A tryptophan, the only one in the target, sat among the charged helical side chains at this site on an N-acetyltransferase domain-containing protein from Bacteroidota. The binder was a nanobody. Nothing was measured in the lab: the structures were predicted, and every effect was judged from the computed interface.

Target sequence: MKEEFLTIPLVKNETDHQYEITIDGSKAFITYRENPAMITLLHTEVEPALQGNGASTAVIEKTLDAIEQSGKKLNPLCPLVVAYIKRHPEWKRIVTEQSKSLD

Starting nanobody: QVQLQESGGGLVQAGGSLRLSCAASGTPISYYSIGWYRQAPGKQREWVAGIVRDGKTAYADFVKGRFTISRDNAKNTVFLQMNSLKPEDTAVYYCNRLIWLGSVKDAPWGKGTQVTVSS

The two are predicted to dock like this:
């Protein structure tokens, strides 16, 4: 994660159902569904100005950390989140019993 | 919940150094992105430095070049090396997981460790 990304706040946009970061007016975001026990991450998008800049990794890392701090479990359906967790398997600690979906 | 314990504060003259420790128990500290925060009397708690799980670091402008955050996974501890200390660095210092989601005002905080810098 780039140094400047550490200070960028994560926003849980409950209107559009997405976790997002904004850098110089451009967004990287992950759409979600949730219930009381679980958050399902569906799709990650990075606006063109942020592509190739590590913004997808930044929003994923921040979102996983926020989900854990909320006490909910993760259902990772988003391909980019699945790939991230494969590279960082310690995050399986918050994944629901659908850990096989990460293969 | 990861349990974090701050230590290493004290009284030091301006220009001096201190090393703060943030020791984790019950879980590997490498699982978390960790930050140091500080609060002076009558002021809001403010972020000082952070270390991401991947080892990348960042600093608030007011400490850049003077403070260094590091992690020792074998000791299960994050450190804050504070050099060239100034009286305005006087505060209680807290460590916590980095708080990126802005609605988490009531995150659990420890007792902190007092740093006092005399002129």
């Amino acid at each position: 994660m780039k140094e400047e990304f550490l200070t960028i706040p994560l926003v849980k946009n409950e209107t559009d159902h997405q976790y997002e970061i904004t850098i110089d007016g451009s967004k990287a975001f992950i759409t979600y569904r949730e219930n009381p026990a679980m958050i399902t991450l569906l799709h990650t998008e990075v606006e063109p100005a942020l592509q190739g800049n590590g913004a997808s990794t930044a929003v994923i890392e921040k979102t996983l950390d926020a989900i854990e701090q909320s006490g909910k479990k993760l259902n990772p359906l988003c391909p980019l989140v699945v790939a991230y967790i494969k590279r960082h398997p310690e995050w399986k600690r918050i994944v629901t019993e659908q850990s096989k979906s990460l293969d | 919940q990861v349990q974090l314990q701050e230590s290493g504060g004290g009284l030091v003259q301006a220009g001096g150094s201190l090393r703060l420790s943030c020791a984790a128990s019950g879980t590997p500290i490498s699982y978390y992105s960790i930050g140091w925060y500080r609060q002076a009397p009558g002021k809001q708690r403010e972020w000082v430095a952070g270390i991401v799980r991947d080892g990348k670091t960042a600093y608030a402008d007011f400490v850049k070049g003077r403070f260094t955050i590091s992690r020792d996974n074998a000791k299960n501890t994050v450190f804050l090396q504070m050099n060239s200390l100034k009286p305005e660095d006087t505060a209680v210092y807290y460590c916590n997981r980095l708080i990126w989601l802005g609605s988490v005002k009531d995150a659990p905080w420890g007792k902190g460790t007092q740093v006092t810098v005399s002129s």

Numbering ran sequentially along each chain, without an antibody scheme. That tryptophan, target W91, lay against the nanobody's R53 in CDR2, which also formed salt bridges with target E61 and E90. From CDR3, R97 paired with target D65 and E68, while W100 and L101 reached toward the target's N-terminal segment. Each step modified the incumbent, the best design up to that point.

## Step 1: Position 54

D54->Y, in CDR2, gave a much poorer predicted binder. The aspartate had hydrogen-bonded to the backbone of target M1. The tyrosine instead lay against target E61 and H88, with a hydrogen bond to the histidine, and the nanobody's R53 ended up near the like-charged target R93. The new contacts apparently could not replace a short polar side chain holding the target's N-terminus.

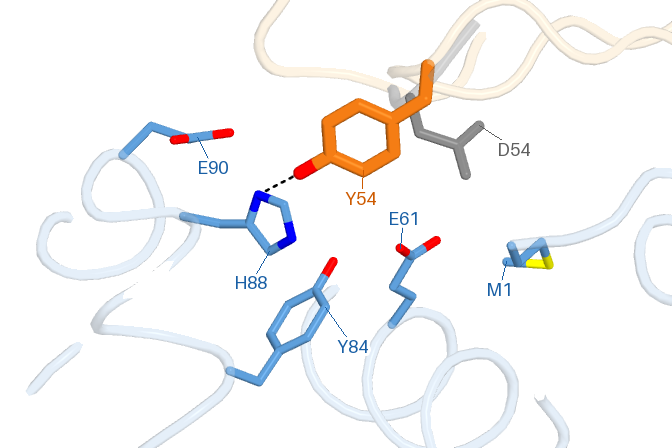
D54->Y near target M1, E61 and H88, with the old side chain in gray, the new one in orange and target residues in blue. In every panel, a dashed line is a polar contact in that particular model; the discussion ignores those that don't recur across predictions.

## Step 2: Positions 31 and 58

Y31->Q/A58->H, in CDR1 and CDR2, was predicted to be very damaging. Y31 had rested on target E90 and R93, its backbone hydrogen-bonding to R93, whereas the glutamine only grazed R93. H58 met target E3 and L6 as the alanine had, and the nanobody's L101 lost target K12. Removing the aromatic surface was a plausible cause, although the histidine could have contributed.

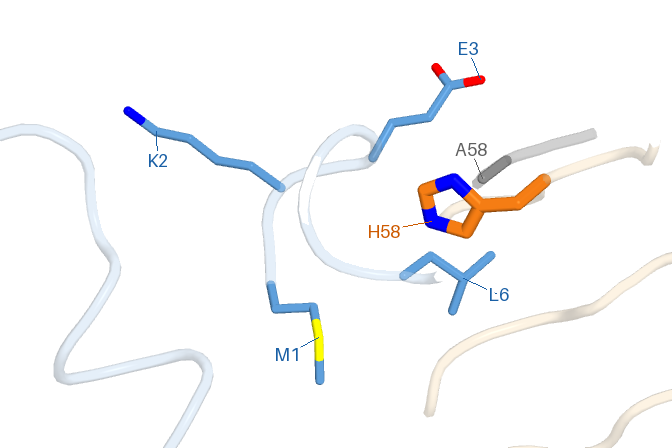
A58->H beside target E3 and L6.

## Step 3: Positions 56, 58 and 100

K56->S/A58->F/W100->S was expected to hurt badly. In CDR3, W100 had covered target M1, K62 and D65, hydrogen-bonded to the L6 backbone and paired main chains with L10. Serine merely brushed target I8, P9 and L10. In CDR2, F58 kept the alanine's partners and S56 had no persistent contact. The pose shifted, breaking R53's bridge to target E90. Losing the indole probably mattered, but it was not tested alone here.

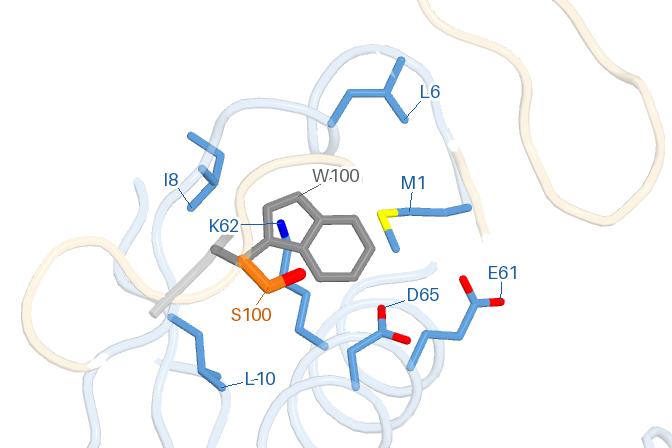
W100->S among target M1, L6, L10, K62 and D65.

## Step 4: Positions 33 and 98

S33->N/L98->I produced a better predicted binder and became the incumbent. In CDR1, the serine had just reached target E61, and the longer asparagine skimmed both E61 and D65. In CDR3, I98 retained the backbone hydrogen bond to target Q69. An amide should suit those two carboxylates, but such faint contacts did little to explain the gain.

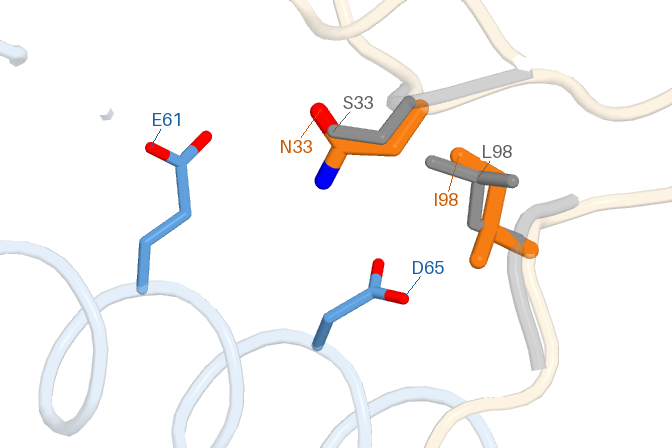
S33->N/L98->I with target E61 and D65.

## Step 5: Position 103

S103->P, in CDR3, was predicted to be damaging. Neither residue made lasting contact with the target, yet the nanobody's W100 lost its hydrogen bond to the target L6 backbone. Proline restricts the main chain and removes an amide hydrogen, so it may have altered how the loop was presented.

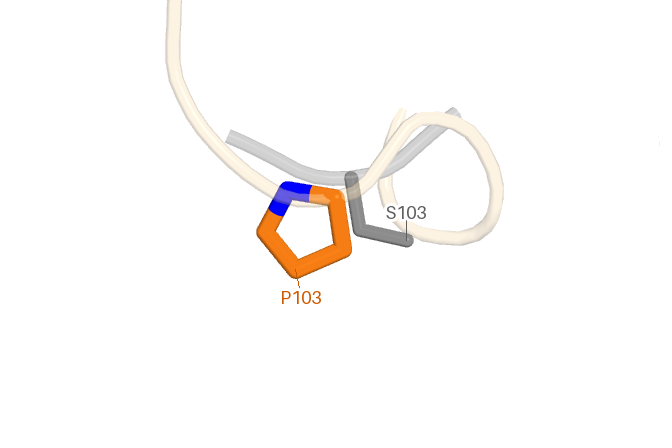
S103->P, with no target residue close enough to draw.

## Step 6: An aromatic at position 32

Y32->W, in CDR1, yielded a poorer predicted binder. The tyrosine had sat at the fringe of target E68 and R93. Tryptophan settled onto E68, but the neighboring Y31 came off target E90. I would infer that the larger ring gained its contact at a neighbor's expense.

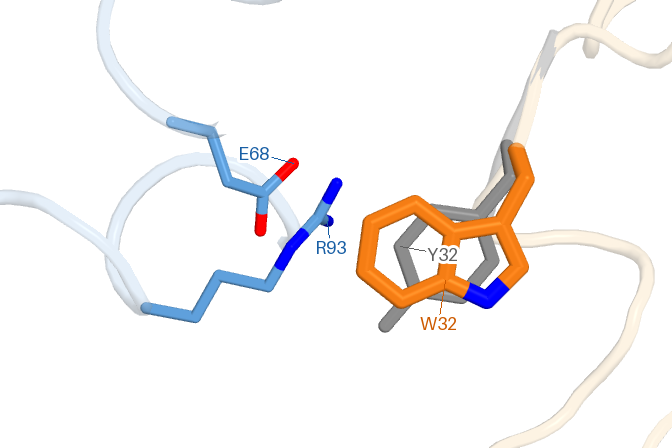
Y32->W beside target E68 and R93.

## Step 7: An acid at position 32

Y32->D was expected to hurt. The aspartate formed a salt bridge with target R93 but also came close to target E68, and the nanobody's R53 slipped off target W91. With opposite charges flanking this position, attraction to one probably came with repulsion from the other, which the neutral tyrosine had avoided.

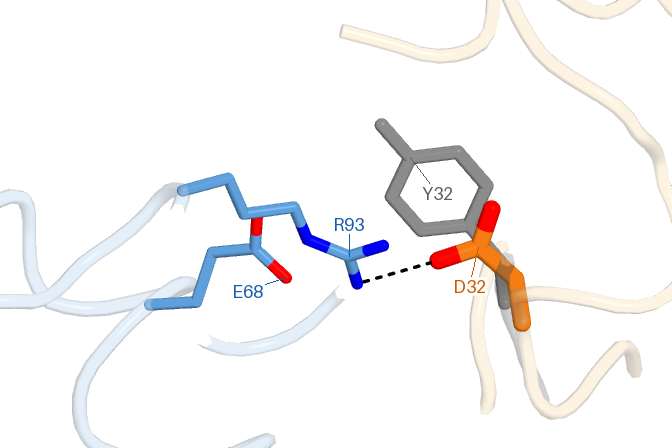
Y32->D with target E68 and R93.

## Step 8: Positions 57 and 97

T57->R/R97->N was predicted to be tolerated, scoring about level with the incumbent, which stayed. Position 57 in CDR2 remained marginal to target E3 and L6. N97 gave up both salt bridges, to target D65 and E68, and kept only a glancing contact with Q69.

The substitution also removed a positive charge near target R93, while the nanobody's Y32 gained contact with R93 and W100 hydrogen-bonded to target D65. These changes may have compensated. Either way, two conspicuous salt bridges were dispensable in this combination.

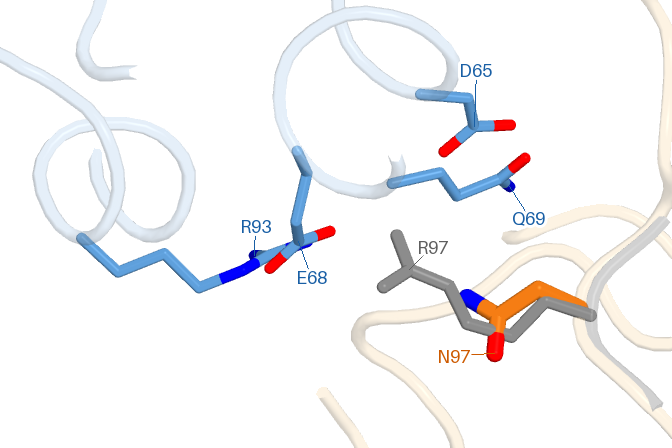
R97->N near target D65, E68, Q69 and R93.

## Step 9: Positions 31, 97 and 98

Y31->W/R97->Q/I98->L made a far poorer predicted binder. W31 lay on target E90 and R93 without the tyrosine's backbone hydrogen bond, and Q97 formed no salt bridges. L98 reached target L6 but lacked the bond to Q69, while R53 lost its bridge to target E90. Since step 8 had done without R97, disruption around E90 and R93 seemed the likelier cause, though nothing isolated it.

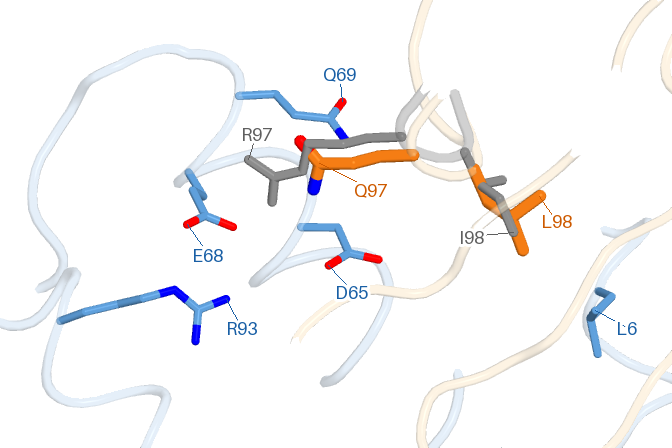
R97->Q/I98->L with target L6, D65, E68 and Q69.

## Step 10: Position 33

N33->S, a reversion, was predicted to be damaging. The serine remained at the edge of target E61 but no longer reached D65. Because I98 was still present, this comparison showed that the asparagine itself contributed in the incumbent, perhaps by bringing a hydrogen-bond donor closer to the acidic helix.

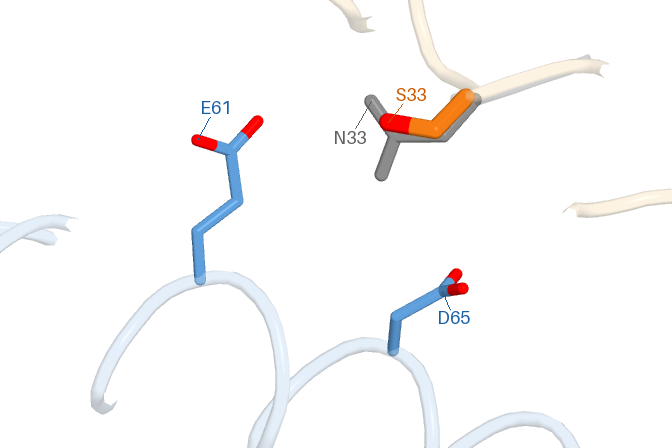
N33->S near target E61 and D65.

## Step 11: Positions 31, 32 and 58

Y31->N/Y32->R/A58->Y was expected to hurt considerably. N31 stayed on target E90 but lost the backbone bond to R93. R32 mirrored the earlier aspartate, bridging to target E68 while approaching the like-charged R93. Y58 added target T7 to its L6 contact, and R97 lost its bridge to target D65. The charge conflict was one of several possible causes.

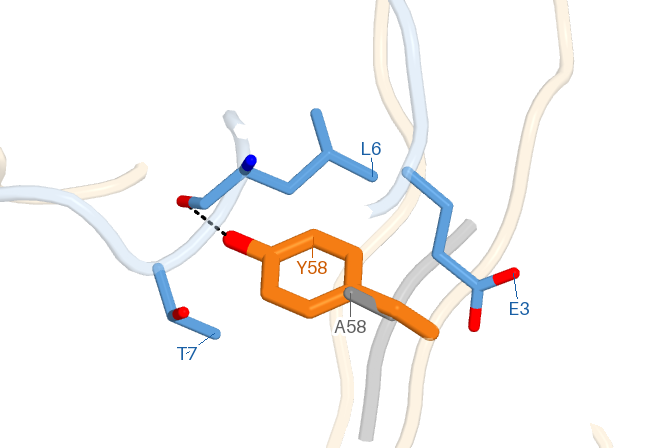
A58->Y with target E3, L6 and T7.

## Step 12: Position 100

W100->T resulted in a poorer predicted binder. Threonine preserved the main-chain pairing with target L10 but lost the contacts with M1, K62 and D65 and the hydrogen bond to L6. The nanobody's D54 also released target M1. This single substitution suggested that backbone pairing was not enough, and that the broad indole helped by spanning the N-terminal segment and the adjacent helix.

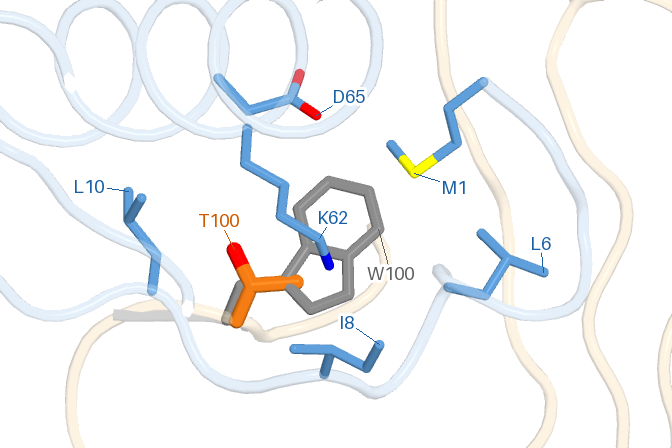
W100->T among target M1, L6, L10, K62 and D65.

## Step 13: Position 104

V104->I, in CDR3, was predicted to be advantageous and was carried forward in the new incumbent. Neither side chain engaged the target consistently, so the contacts offered no explanation. The extra carbon might have improved packing within the nanobody.

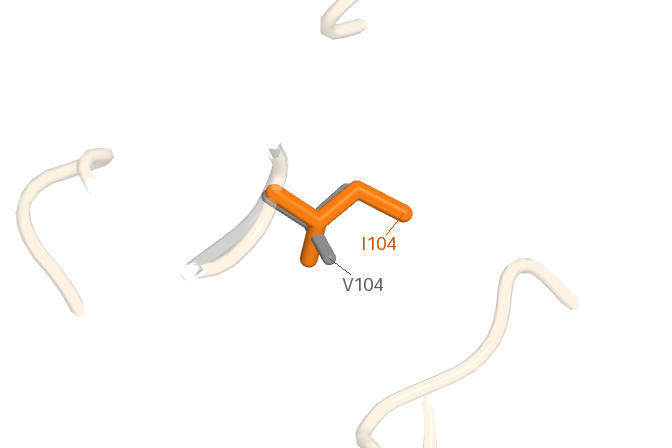
V104->I, with no target residue near enough to show.

## Step 14: Positions 31 and 101

Y31->R/L101->P gave a much poorer predicted binder. No reliable pose emerged, so the new contacts could not be read. L101 in CDR3 had nestled against target L10, V11, K12 and A66. Proline would have shortened that hydrophobic reach and constrained the backbone next to W100, while R31 would have brought positive charge toward target R93. Either could have been responsible.

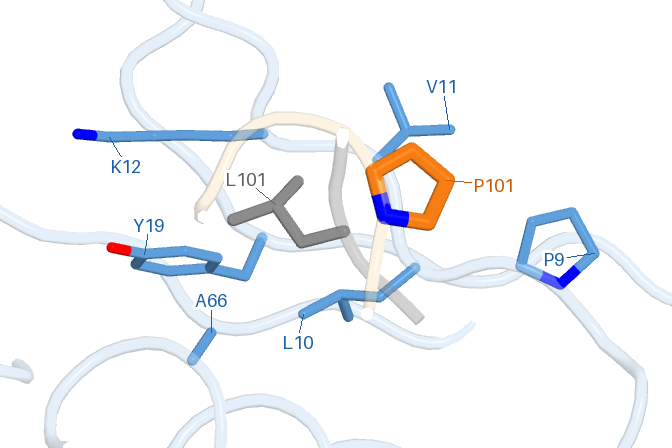
L101->P with target L10, V11, K12 and A66.

## Step 15: Positions 31, 32 and 101

Y31->R/Y32->L/L101->I was predicted to be strongly damaging. I101 kept most of the leucine's partners, exchanging target V11 for Y19. CDR1, however, largely disengaged: R31 scarcely met target R93, L32 had no stable contact, and N33 lost the hydrogen bond it made to target E61 in this incumbent. R53's bridge to E61 also disappeared. The pattern pointed toward CDR1 without clearing the isoleucine.

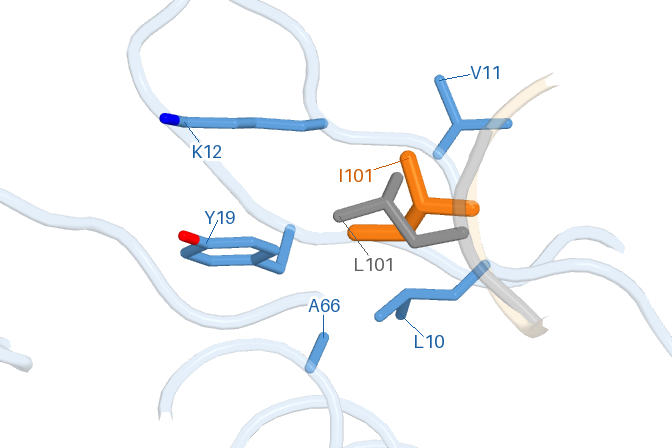
L101->I against target L10, K12, Y19 and A66.

## Step 16: Positions 56 and 100

K56->G/W100->Y was expected to hurt. Tyrosine retained target M1, K62 and the main-chain pairing with L10, but missed D65 and the L6 hydrogen bond. Position 56 stayed peripheral, while D54 and Y31 lost their hydrogen bonds to target M1 and R93, respectively. The smaller ring seemed an incomplete replacement for the indole, although glycine may also have loosened CDR2.

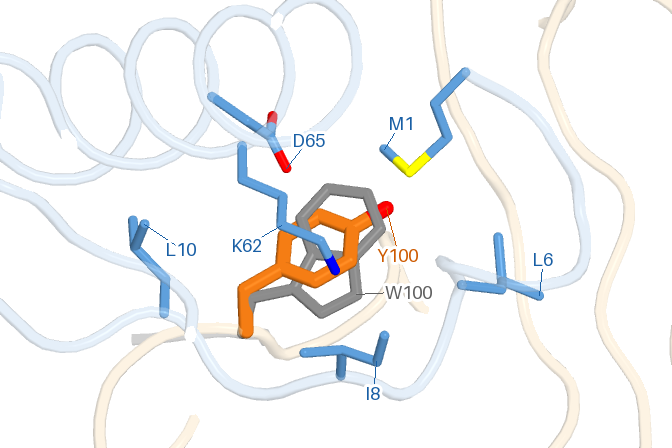
W100->Y among target M1, L6, L10, K62 and D65.

## Step 17: Positions 56, 98 and 105

K56->T/I98->L/K105->Q made a better predicted binder and took over as the incumbent. The lysine at 56 had only skirted target M1 and L6, whereas threonine hydrogen-bonded to the M1 backbone and lay against E3. L98 added target L6 while keeping, this time, its backbone bond to Q69. Position 105 in CDR3 stayed clear of the target. A firmer hold on the N-terminal segment was a reasonable explanation, but no single substitution could be credited.

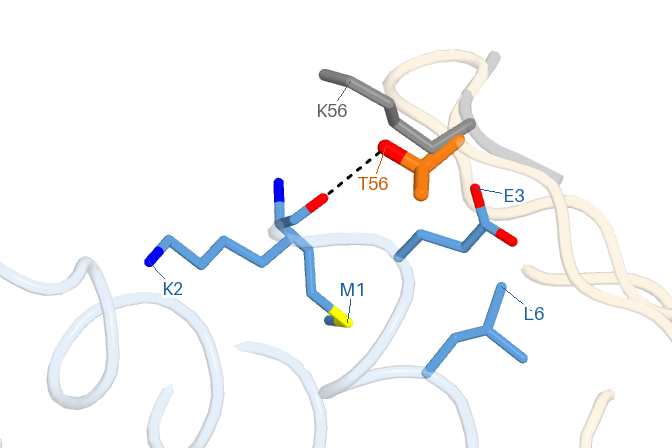
K56->T beside target M1, E3 and L6.

## Step 18: Positions 32, 33 and 97

Y32->K/N33->K/R97->N was predicted to be severely damaging. K32 found no regular partner, K33 traded the hydrogen bond to target E61 for a salt bridge with D65, and N97 again lost both bridges. R53 gained a bridge to target D65 but neared R93, and Y31 lost its backbone bond. As N97 had been tolerated in step 8, the two lysines were the stronger suspects.

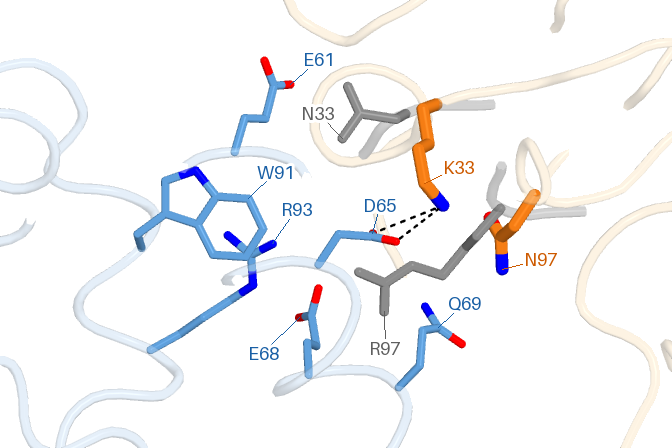
N33->K/R97->N with target E61, D65, E68 and Q69.

## The resulting design

The best design came from step 17 and differed from the start by S33->N/K56->T/V104->I/K105->Q, position 98 having returned to leucine. It was a far better predicted binder than the starting nanobody, with a confidently modelled interface.

Final nanobody: QVQLQESGGGLVQAGGSLRLSCAASGTPISYYNIGWYRQAPGKQREWVAGIVRDGTTAYADFVKGRFTISRDNAKNTVFLQMNSLKPEDTAVYYCNRLIWLGSIQDAPWGKGTQVTVSS

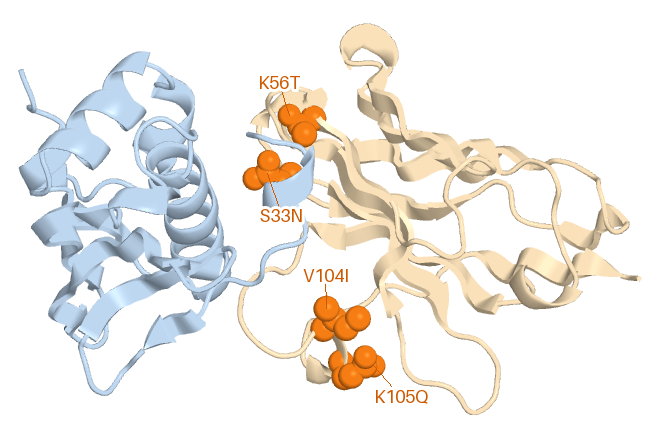
The final complex, with the target in pale blue, the nanobody in pale orange and side chains that differ from the start as orange spheres.

## What this target wanted

At the target's N-terminal segment, the predictions favored a large aromatic, W100, spanning to the K62 and D65 helix, with aliphatic L101 beside target L10 and A66. Short polar side chains, D54 and T56, held the target M1 backbone, while V52, A58 and L98 gathered around target L6. Along the charged helices, the favored arrangement had neutral N33 at target E61, R53 bridging E61 and E90 over W91, and Y31 against E90 and R93. R97 supplied further salt bridges but was replaceable in one combination. Away from the interface, isoleucine was preferred to valine at 104.

The predictions argued against shrinking W100, putting tyrosine at 54 or proline at 103, and placing charge or extra bulk at 32, between target E68 and R93. Every design that replaced Y31 or L101, or enlarged A58, also fared much worse, though always alongside other substitutions. On this acidic surface, a new salt bridge was no guarantee of better predicted binding, and preserving the surrounding packing and hydrogen bonds appeared to count for more.